The most distinctive feature of this site was a single leucine, a greasy side chain on an exposed loop of the target, with a phenylalanine and a proline close behind it in sequence and a lysine from a neighboring strand beside it. The target was a stretch of the bacterial excinuclease ABC subunit C, a nuclease component of nucleotide excision repair. The binder was a nanobody, a single antibody domain that reaches its target mainly through three variable loops, CDR1 to CDR3.

Target sequence: MQYVYILQSLKFPEKYYIGCTHDVEARLKRHNDEPNSSGSRHTANYGPWKIVNVFGFEDADKAFAFERYLKTGSGRAFCKRHF
Starting nanobody: EVQLVESGGGLVQAGGSLRLSCVASGITLSSNPNAWYRQPPGNERDWVATINKSTIYTADSVKGRFTVSRDNAKNTLYLQMNSLEPEDTATYYCWDFGNKIWGQGTLVTVSS

Predicted complex (target, then binder):
């Protein structure tokens, strides 16, 4: 099972992060406990984070495609409307 | 109707203490993270502290001086501010992450 997850910053409520992983709990813990280890300046600058939503996929290729969609303009509009 | 109402602001001398309150109605504060922010005169709104379940996150600039807490029975978020300094002068705002609402703010002025 592959998961697409949406996080919201607990410091900057307008800042969100979208990722994909097989273990959301472990990834969230890494984002919050080891922010510089992710290599992402966004997750390091705006942590700590909380989960807003998680989407599970049996097909990993569909999970990766959905993550990519959420990072587009239309995907961001979808997230703003629903989350 | 859903609202957050801050109170407890006022004028205090440097080194003094204040306790801010944020009373929620129409929502349950403990269902979501809650936070305090502040906006100094003429400046951007800055993060102060967030409480999420039992975990507290505090801005480095106020760590050790400010303590956030929540009384779930009174549906109230608190900010205990000690060792106040003139740079702590700001309007303080309460925020609820679940309902995405701000309070109207309470002004804190710290005089030297």
């Amino acid at each position: 099972m592959q998961y697409v997850y949406i996080l919201q910053s607990l410091k900057f409520p307008e800042k969100y992060y979208i990722g994909c992983t097989h273990d959301v709990e472990a990834r969230l813990k890494r984002h919050n406990d080891e922010p510089n280890s992710s290599g992402s300046r966004h997750t390091a600058n705006y942590g700590p984070w909380k989960i807003v939503n998680v989407f599970g996929f049996e097909d990993a290729d569909k999970a990766f495609a959905f993550e990519r969609y959420l990072k587009t303009g239309s995907g961001r509009a979808f997230c703003k409307r629903h989350f | 109707e859903v609202q957050l109402v801050e109170s407890g602001g006022g004028l205090v001398q440097a080194g003094g203490s204040l306790r801010l309150s944020c009373v929620a109605s129409g929502i349950t504060l403990s269902s979501n993270p809650n936070a305090w922010y502040r906006q100094p005169p003429g400046n951007e709104r800055d993060w102060v502290a967030t409480i999420n379940k039992s975990t507290i996150y505090t801005a480095d600039s106020v760590k050790g001086r400010f303590t956030v807490s929540r009384d779930n029975a009174k549906n109230t978020l608190y900010l205990q501010m000690n060792s106040l300094e003139p740079e702590d002068t700001a309007t303080y705002y309460c925020w609820d992450f679940g309902n995405k609402i701000w309070g109207q703010g309470t002004l804190v002025t710290v005089s030297s």

Residues were numbered sequentially along each chain, so the nanobody numbers follow no antibody scheme. The leucine was Leu10, followed by Lys11, Phe12 and Pro13; the lysine was Lys50. In the starting model, binder residues Pro33 (CDR1), Thr50 and Tyr57 (CDR2) and Phe97 (CDR3) all touched Leu10. Framework residues Tyr37 and Trp47 lay against Lys11, Trp95 covered Pro13, and Lys100 hydrogen-bonded to the backbone of Phe83.

All structures and all changes in binding described here were computed by a structure prediction model; nothing was measured in a laboratory. Each variant carried two substitutions and was compared with the working design, the best found so far. Both substitutions were kept if predicted binding improved, and both were dropped otherwise.

The first variant combined proline 33 to alanine in CDR1 with asparagine 52 to tyrosine in CDR2. Predicted binding was stronger, and both substitutions entered the working design. Pro33 had touched Leu10 and Lys50, whereas Ala33 kept only Lys50. Asn52 had made little contact, but Tyr52 lay against both target residues. The larger aromatic surface at position 52 probably helped, although the two changes were not separated.

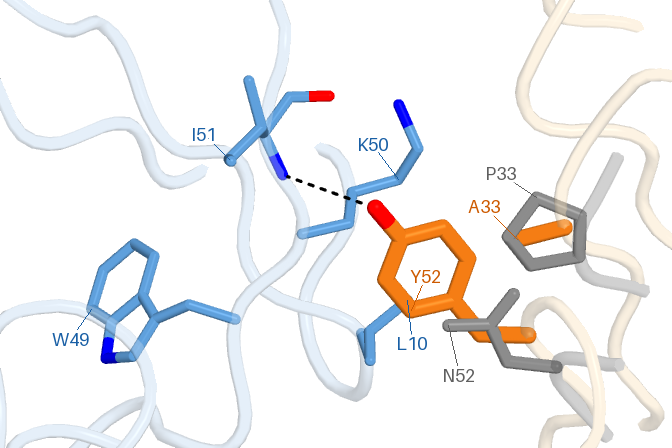
Close-up of asparagine 52 to tyrosine and proline 33 to alanine, with the old side chains in gray, the new ones in orange and target residues Leu10, Trp49, Lys50 and Ile51 in blue. Dashes in these pictures mark polar contacts in a single prediction; the text goes by what most predictions agree on, which may be fewer bonds.

The next variant changed two CDR2 residues, threonine 50 to valine and tyrosine 57 to serine. It was expected to be a weaker binder. The side chain of Thr50 had hydrogen-bonded to the backbone of Leu10, and Val50, which has no polar group, kept only the packing. Ser57 held on to Pro48 but lost Leu10. A new salt bridge between binder Lys53 and target Glu25 did not make up the difference. Less hydrophobic surface at 57 and a missing hydrogen bond at 50 are both plausible causes.

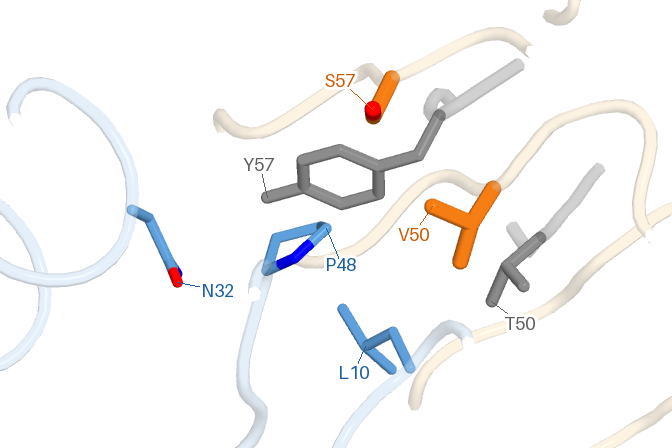
Close-up of tyrosine 57 to serine and threonine 50 to valine, with target residues Leu10, Asn32 and Pro48.

Asparagine 32 to aspartate in CDR1 was then paired with tyrosine 57 to tryptophan in CDR2. The predicted effect was positive, and the pair was carried forward. Asn32 had only grazed Lys50, while Asp32 formed a salt bridge with it, as opposite charges allow. Trp57 touched the same residues as Tyr57 had, Leu10 and Pro48, so the contacts alone do not show what the larger ring added.

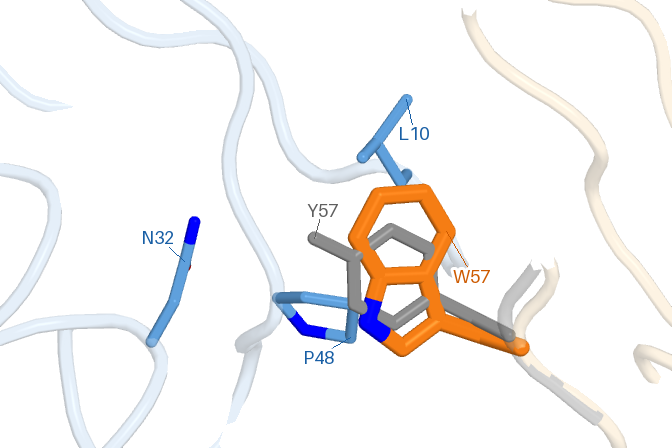
Close-up of tyrosine 57 to tryptophan, with target residues Leu10, Asn32 and Pro48.

Tyrosine 52 to phenylalanine was tested with tryptophan 95 to isoleucine in CDR3. This pair was predicted to weaken binding. Phe52 still packed against Lys50 and even gained Leu10, and Ile95 stayed on Pro13, so the contact pattern offers no clear explanation. The smaller, non-aromatic side chain at 95 may have covered Pro13 less well.

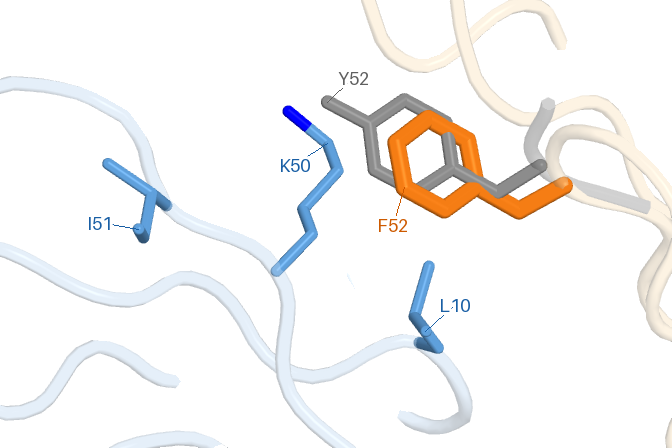
Close-up of tyrosine 52 to phenylalanine, with target residues Leu10, Lys50 and Ile51.

In another variant, alanine 33 became tyrosine and tyrosine 52 became valine, which moved the aromatic ring from CDR2 to CDR1. Predicted binding was weaker. Tyr33 did pack against Leu10 and Lys50, but Val52 made no steady contact, and the salt bridge between Asp32 and Lys50 disappeared. A bulky residue at 33 seems to have been a poor substitute for the ring at 52.

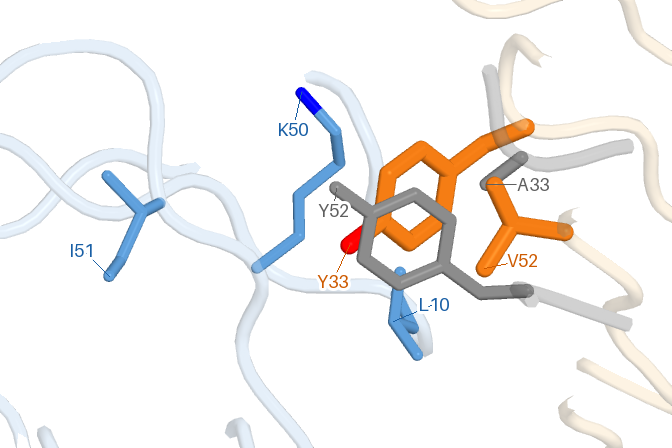
Close-up of alanine 33 to tyrosine and tyrosine 52 to valine, with target residues Leu10, Lys50 and Ile51.

Threonine 50 to asparagine came together with phenylalanine 97 to tyrosine in CDR3. The variant was expected to be a much weaker binder. Asn50 lost the hydrogen bond to the Leu10 backbone. Tyr97 made one there instead, but no longer touched Gln8 or Pro13, which Phe97 had covered along with Leu10 and Lys50. The added hydroxyl may have suited this largely greasy contact poorly.

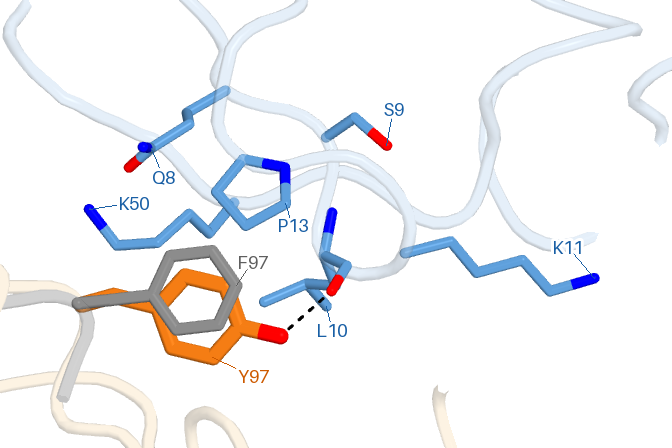
Close-up of phenylalanine 97 to tyrosine, with target residues Gln8, Ser9, Leu10, Lys11, Pro13 and Lys50.

Aspartate 32 to serine and threonine 50 to tyrosine were introduced together, and predicted binding was far weaker. Ser32, lacking a charge, lost the salt bridge with Lys50. Tyr50 packed against Leu10 and Lys50 but gave up its predecessor's hydrogen bond, and the whole nanobody shifted on the target. The bulk of tyrosine at 50 may have forced that shift.

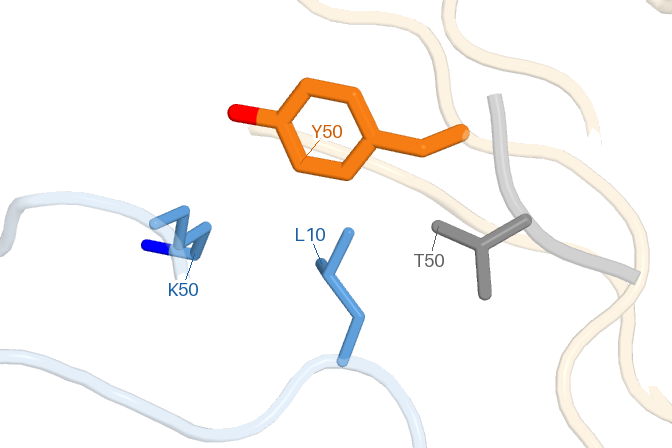
Close-up of threonine 50 to tyrosine, with target residues Leu10 and Lys50.

Aspartate 32 to glutamate was combined with phenylalanine 97 to asparagine. The predicted effect was strongly negative. Glu32 kept the charge, yet its salt bridge gave way to a glancing touch on Lys50. Asn97 hydrogen-bonded to Gln8 but lost its packing on Leu10, Pro13 and Lys50, and Lys100 let go of Phe83. Replacing a greasy ring with a small polar group probably cost a good deal.

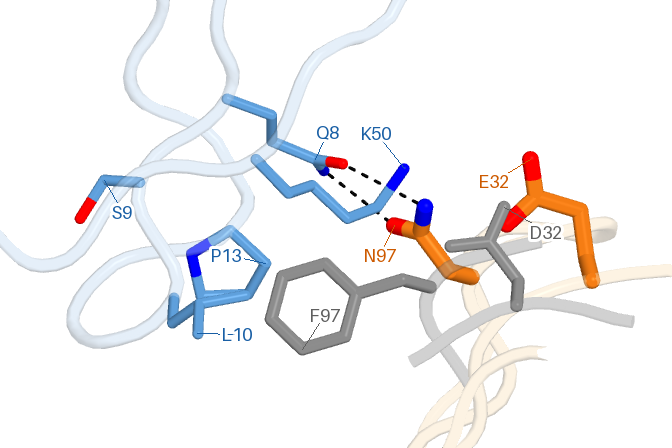
Close-up of phenylalanine 97 to asparagine and aspartate 32 to glutamate, with target residues Gln8, Ser9, Leu10, Pro13 and Lys50.

Threonine 50 to isoleucine and tryptophan 57 to leucine put two aliphatic side chains into CDR2. Together they were predicted to weaken binding severely. Ile50 kept its packing on Leu10 without the hydrogen bond, while Leu57 traded Leu10 for Lys11. The nanobody shifted again, and Tyr37 lost its contacts with Lys11 and Pro13. Hydrophobic character alone apparently did not replace a hydroxyl at 50 and an aromatic ring at 57.

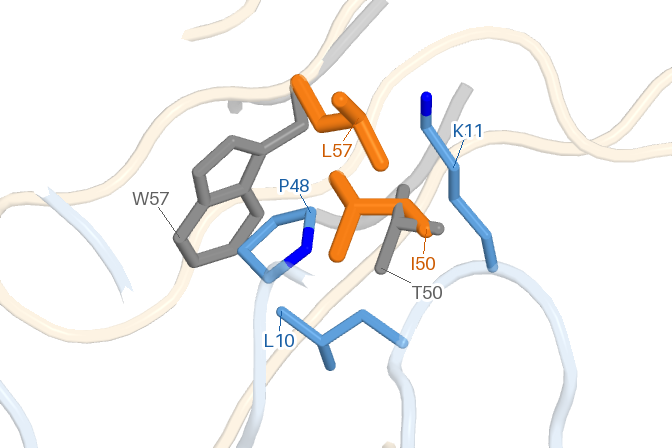
Close-up of tryptophan 57 to leucine and threonine 50 to isoleucine, with target residues Leu10, Lys11 and Pro48.

Two CDR3 substitutions followed, tryptophan 95 to phenylalanine and phenylalanine 97 to glutamate. The variant was expected to bind far more weakly, and the model could not place it reliably, so its contacts cannot be read. A negative charge where Phe97 had met Leu10 and Pro13 is a likely part of the problem.

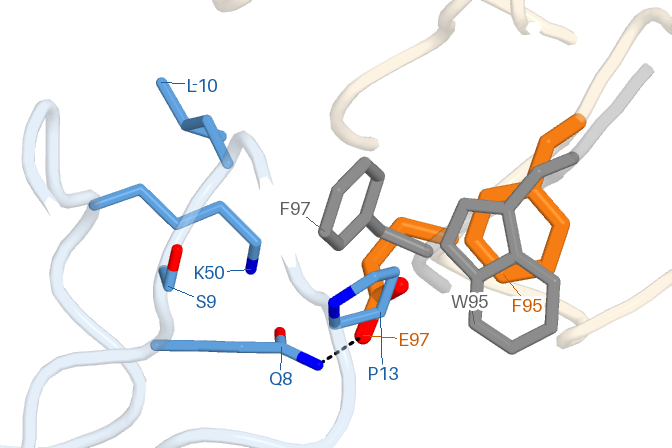
Close-up of phenylalanine 97 to glutamate and tryptophan 95 to phenylalanine, with target residues Gln8, Ser9, Leu10, Pro13 and Lys50.

Threonine 50 to serine was joined by glycine 98 to aspartate in CDR3. Predicted binding was stronger, and both changes were adopted. Ser50 preserved the hydrogen bond to the Leu10 backbone and the packing on Leu10. Asp98 only brushed Lys50, where Gly98 had made no steady contact. Elsewhere, Ala33 regained Lys50, Tyr52 hydrogen-bonded to the backbone of Ile51, and Trp57 reached Asn32. The new acid may have been drawn toward Lys50 by charge, but neither substitution can be credited alone.

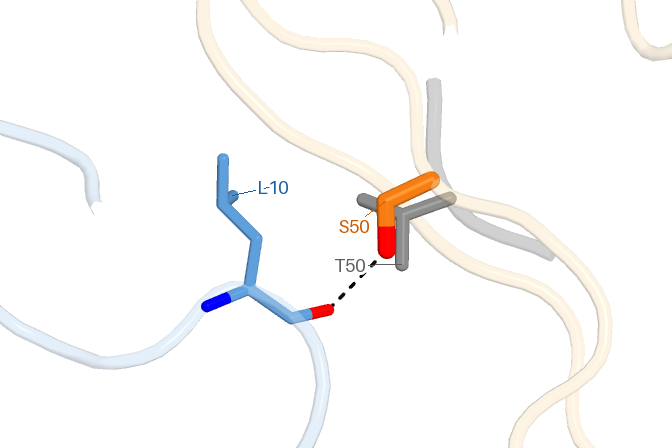
Close-up of threonine 50 to serine, with target residue Leu10.

Serine 50 to lysine and tryptophan 57 to tyrosine were tried next in CDR2. The predicted loss was large, and no dependable placement emerged. In the working design, Ser50 sat on Leu10 and Trp57 covered Leu10, Asn32 and Pro48. A long, charged lysine was probably a poor fit against Leu10.

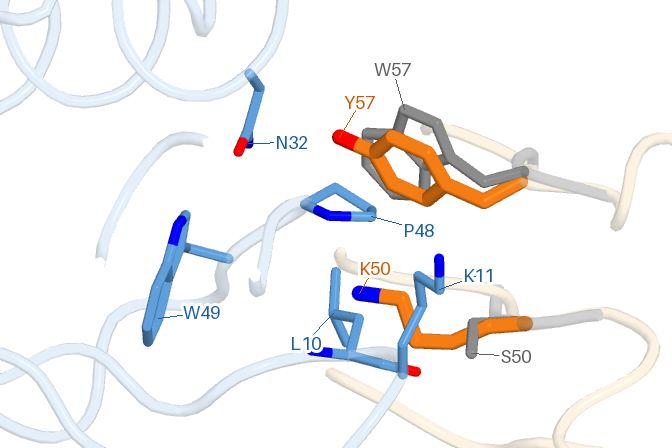
Close-up of tryptophan 57 to tyrosine and serine 50 to lysine, with the variant laid onto the earlier design's pose and target residues Leu10, Lys11, Asn32, Pro48 and Trp49.

Alanine 33 to serine accompanied tyrosine 52 to glutamate. This variant was predicted to be a far weaker binder. Ser33 still touched Lys50, and Glu52 still touched Leu10 and Lys50, but the hydrogen bond from Tyr52 to the Ile51 backbone was gone, as was the contact between Trp57 and Asn32. Opposite charge near Lys50 evidently did not compensate, perhaps because the aromatic ring was lost.

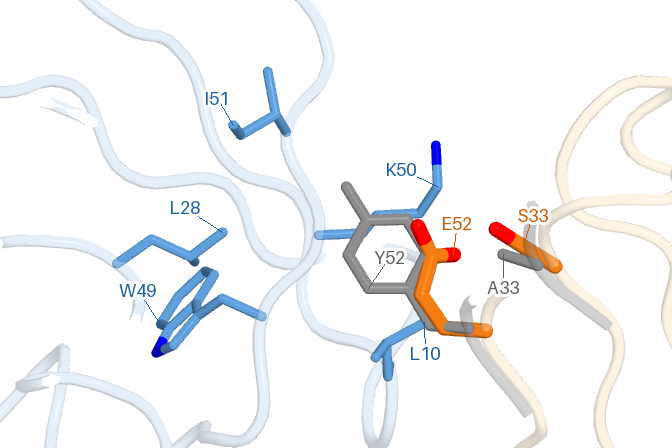
Close-up of tyrosine 52 to glutamate and alanine 33 to serine, with target residues Leu10, Leu28, Trp49, Lys50 and Ile51.

In CDR3, phenylalanine 97 to tyrosine was paired with lysine 100 to arginine. Predicted binding was weaker, despite several gains. Arg100 kept the hydrogen bond to the Phe83 backbone and added one to Tyr16, and Asp98 formed a salt bridge with Lys50. Against this, Tyr97 lost Gln8, and Trp47 and Ser50 both lost their hydrogen bonds to the Leu10 backbone. The more polar ring at 97 may have disturbed that network.

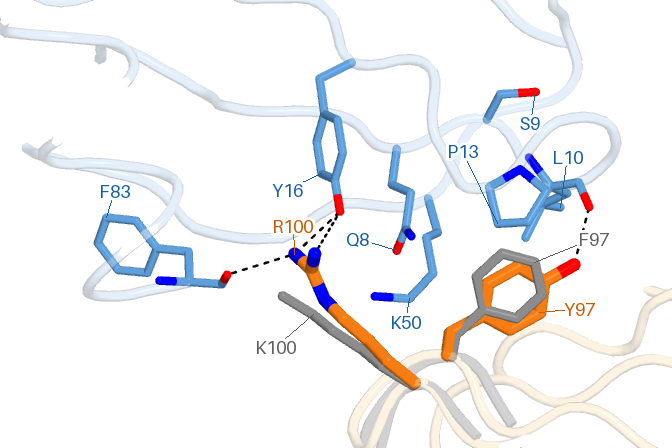
Close-up of phenylalanine 97 to tyrosine and lysine 100 to arginine, with target residues Gln8, Ser9, Leu10, Pro13, Tyr16, Lys50 and Phe83.

Serine 50 back to threonine was combined with phenylalanine 97 to leucine. The predicted effect was strongly negative, with no trustworthy pose to examine. Threonine had served at 50 in earlier working designs, so the loss of the aromatic ring at 97 is the likelier cause, though the pair does not prove it.

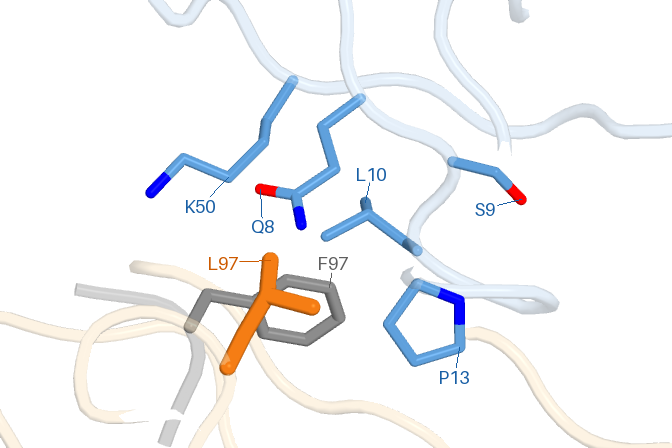
Close-up of phenylalanine 97 to leucine, with target residues Gln8, Ser9, Leu10, Pro13 and Lys50.

Alanine 33 to aspartate and lysine 100 to phenylalanine reached into CDR1 and CDR3 at once. Predicted binding was much weaker, and the modelled position was too uncertain to interpret. Phenylalanine cannot make the side-chain hydrogen bond that Lys100 had made to Phe83, which may explain part of the loss.

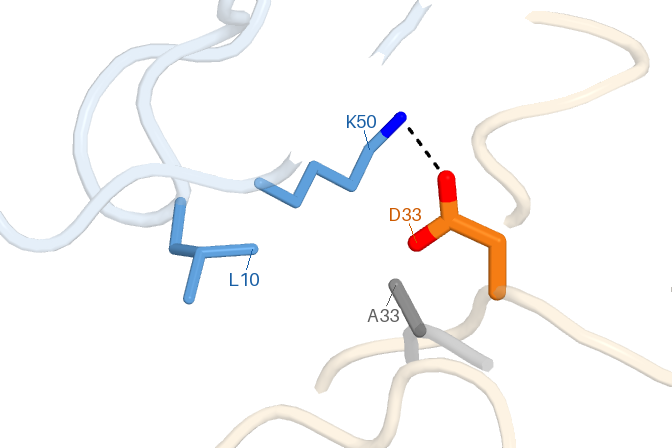
Close-up of alanine 33 to aspartate, with target residues Leu10 and Lys50.

Serine 50 to asparagine was tested with phenylalanine 97 to aspartate. It was expected to be a far weaker binder, again without a reliable pose. Aspartate replaced a greasy ring with a small charged group opposite Leu10 and Pro13, a probable mismatch.

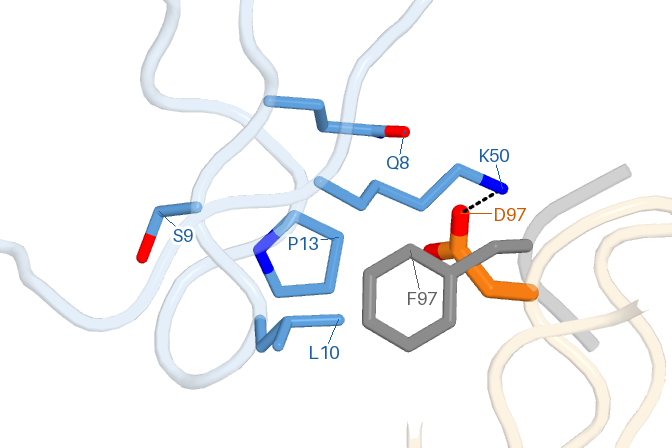
Close-up of phenylalanine 97 to aspartate, with target residues Gln8, Ser9, Leu10, Pro13 and Lys50.

Alanine 33 to proline, which restored the original residue, was paired with tyrosine 52 to aspartate. The pair was predicted to weaken binding greatly, and the model settled on no clear arrangement. Aspartate is too small to replace the broad contact of Tyr52 with Leu10 and Lys50, which may account for much of the drop.

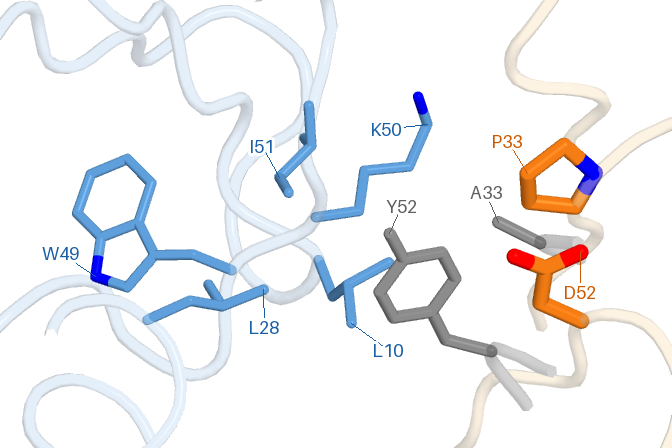
Close-up of tyrosine 52 to aspartate and alanine 33 to proline, with target residues Leu10, Leu28, Trp49, Lys50 and Ile51.

Serine 50 to leucine and phenylalanine 97 to methionine exchanged both residues for flexible aliphatic ones. Predicted binding was far weaker. Met97 touched all four residues that Phe97 had, and Leu50 still packed on Leu10, but without the hydrogen bond. Contacts from Ala33 to Lys50 and from Tyr37 to Lys11 and Pro13 also vanished. The missing hydroxyl at 50 is one plausible reason.

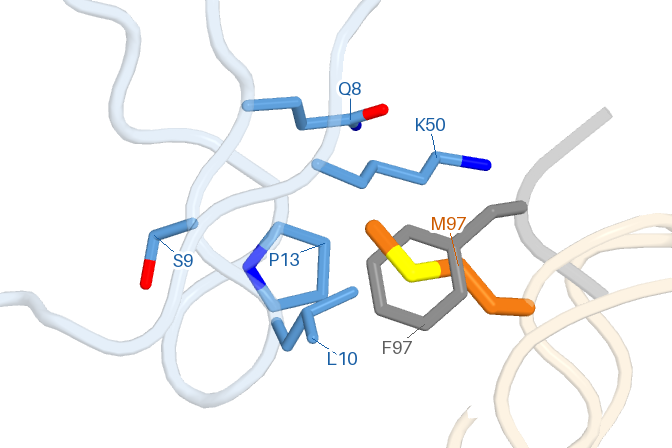
Close-up of phenylalanine 97 to methionine, with target residues Gln8, Ser9, Leu10, Pro13 and Lys50.

The best design overall was therefore the one that carried serine 50 and aspartate 98. It differed from the starting nanobody at six positions, with Asp32, Ala33, Ser50, Tyr52, Trp57 and Asp98, and its predicted binding was far stronger.

Best design: EVQLVESGGGLVQAGGSLRLSCVASGITLSSDANAWYRQPPGNERDWVASIYKSTIWTADSVKGRFTVSRDNAKNTLYLQMNSLEPEDTATYYCWDFDNKIWGQGTLVTVSS

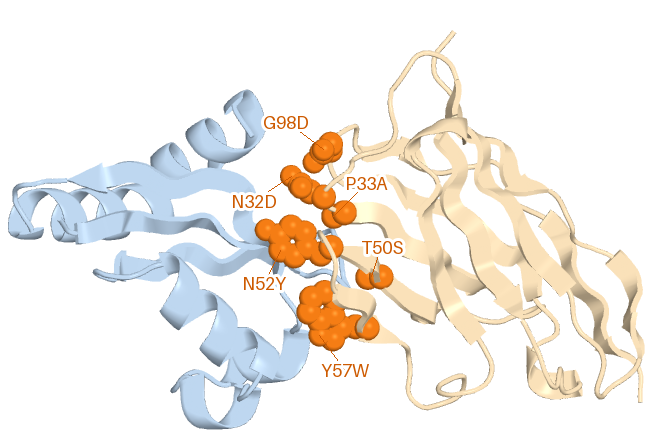
The whole final complex, with the target in pale blue, the binder in pale orange and the side chains that differ from the start as orange spheres.

Taken together, the predictions favored a binder that surrounds Leu10 with aromatic surface while also hydrogen-bonding to its backbone. Position 97 called for phenylalanine, which covered Gln8, Leu10, Pro13 and Lys50; tyrosine, leucine, methionine, asparagine and acids all appeared in weaker variants. Position 50 favored a small hydroxyl side chain, serine or threonine, and larger, purely aliphatic or charged replacements are best avoided. At 52, tyrosine was favored over phenylalanine, valine and acids, and at 57 tryptophan was the preferred ring. Nearly all of these comparisons involved paired substitutions, so the share owed to each position remains uncertain.

Around this core, small alanine at 33 left room beside Lys50, and tryptophan at 95 covered Pro13. Lysine at 100 held the Phe83 backbone; arginine could do so too, but only in a weaker pair. Tyr37 and Trp47, never varied, supplied contacts to Lys11 and hydrogen bonds to the loop backbone, which makes them sensible to keep. Acids near Lys50 need more caution. Asp32 and Asp98 arrived in improved variants, yet neither made a steady contact in the final model, and acids placed at 33, 52 or 97 accompanied large predicted losses. For this target, the predictions favor negative charge only at the edge of the site, and never in place of the aromatic residues over Leu10.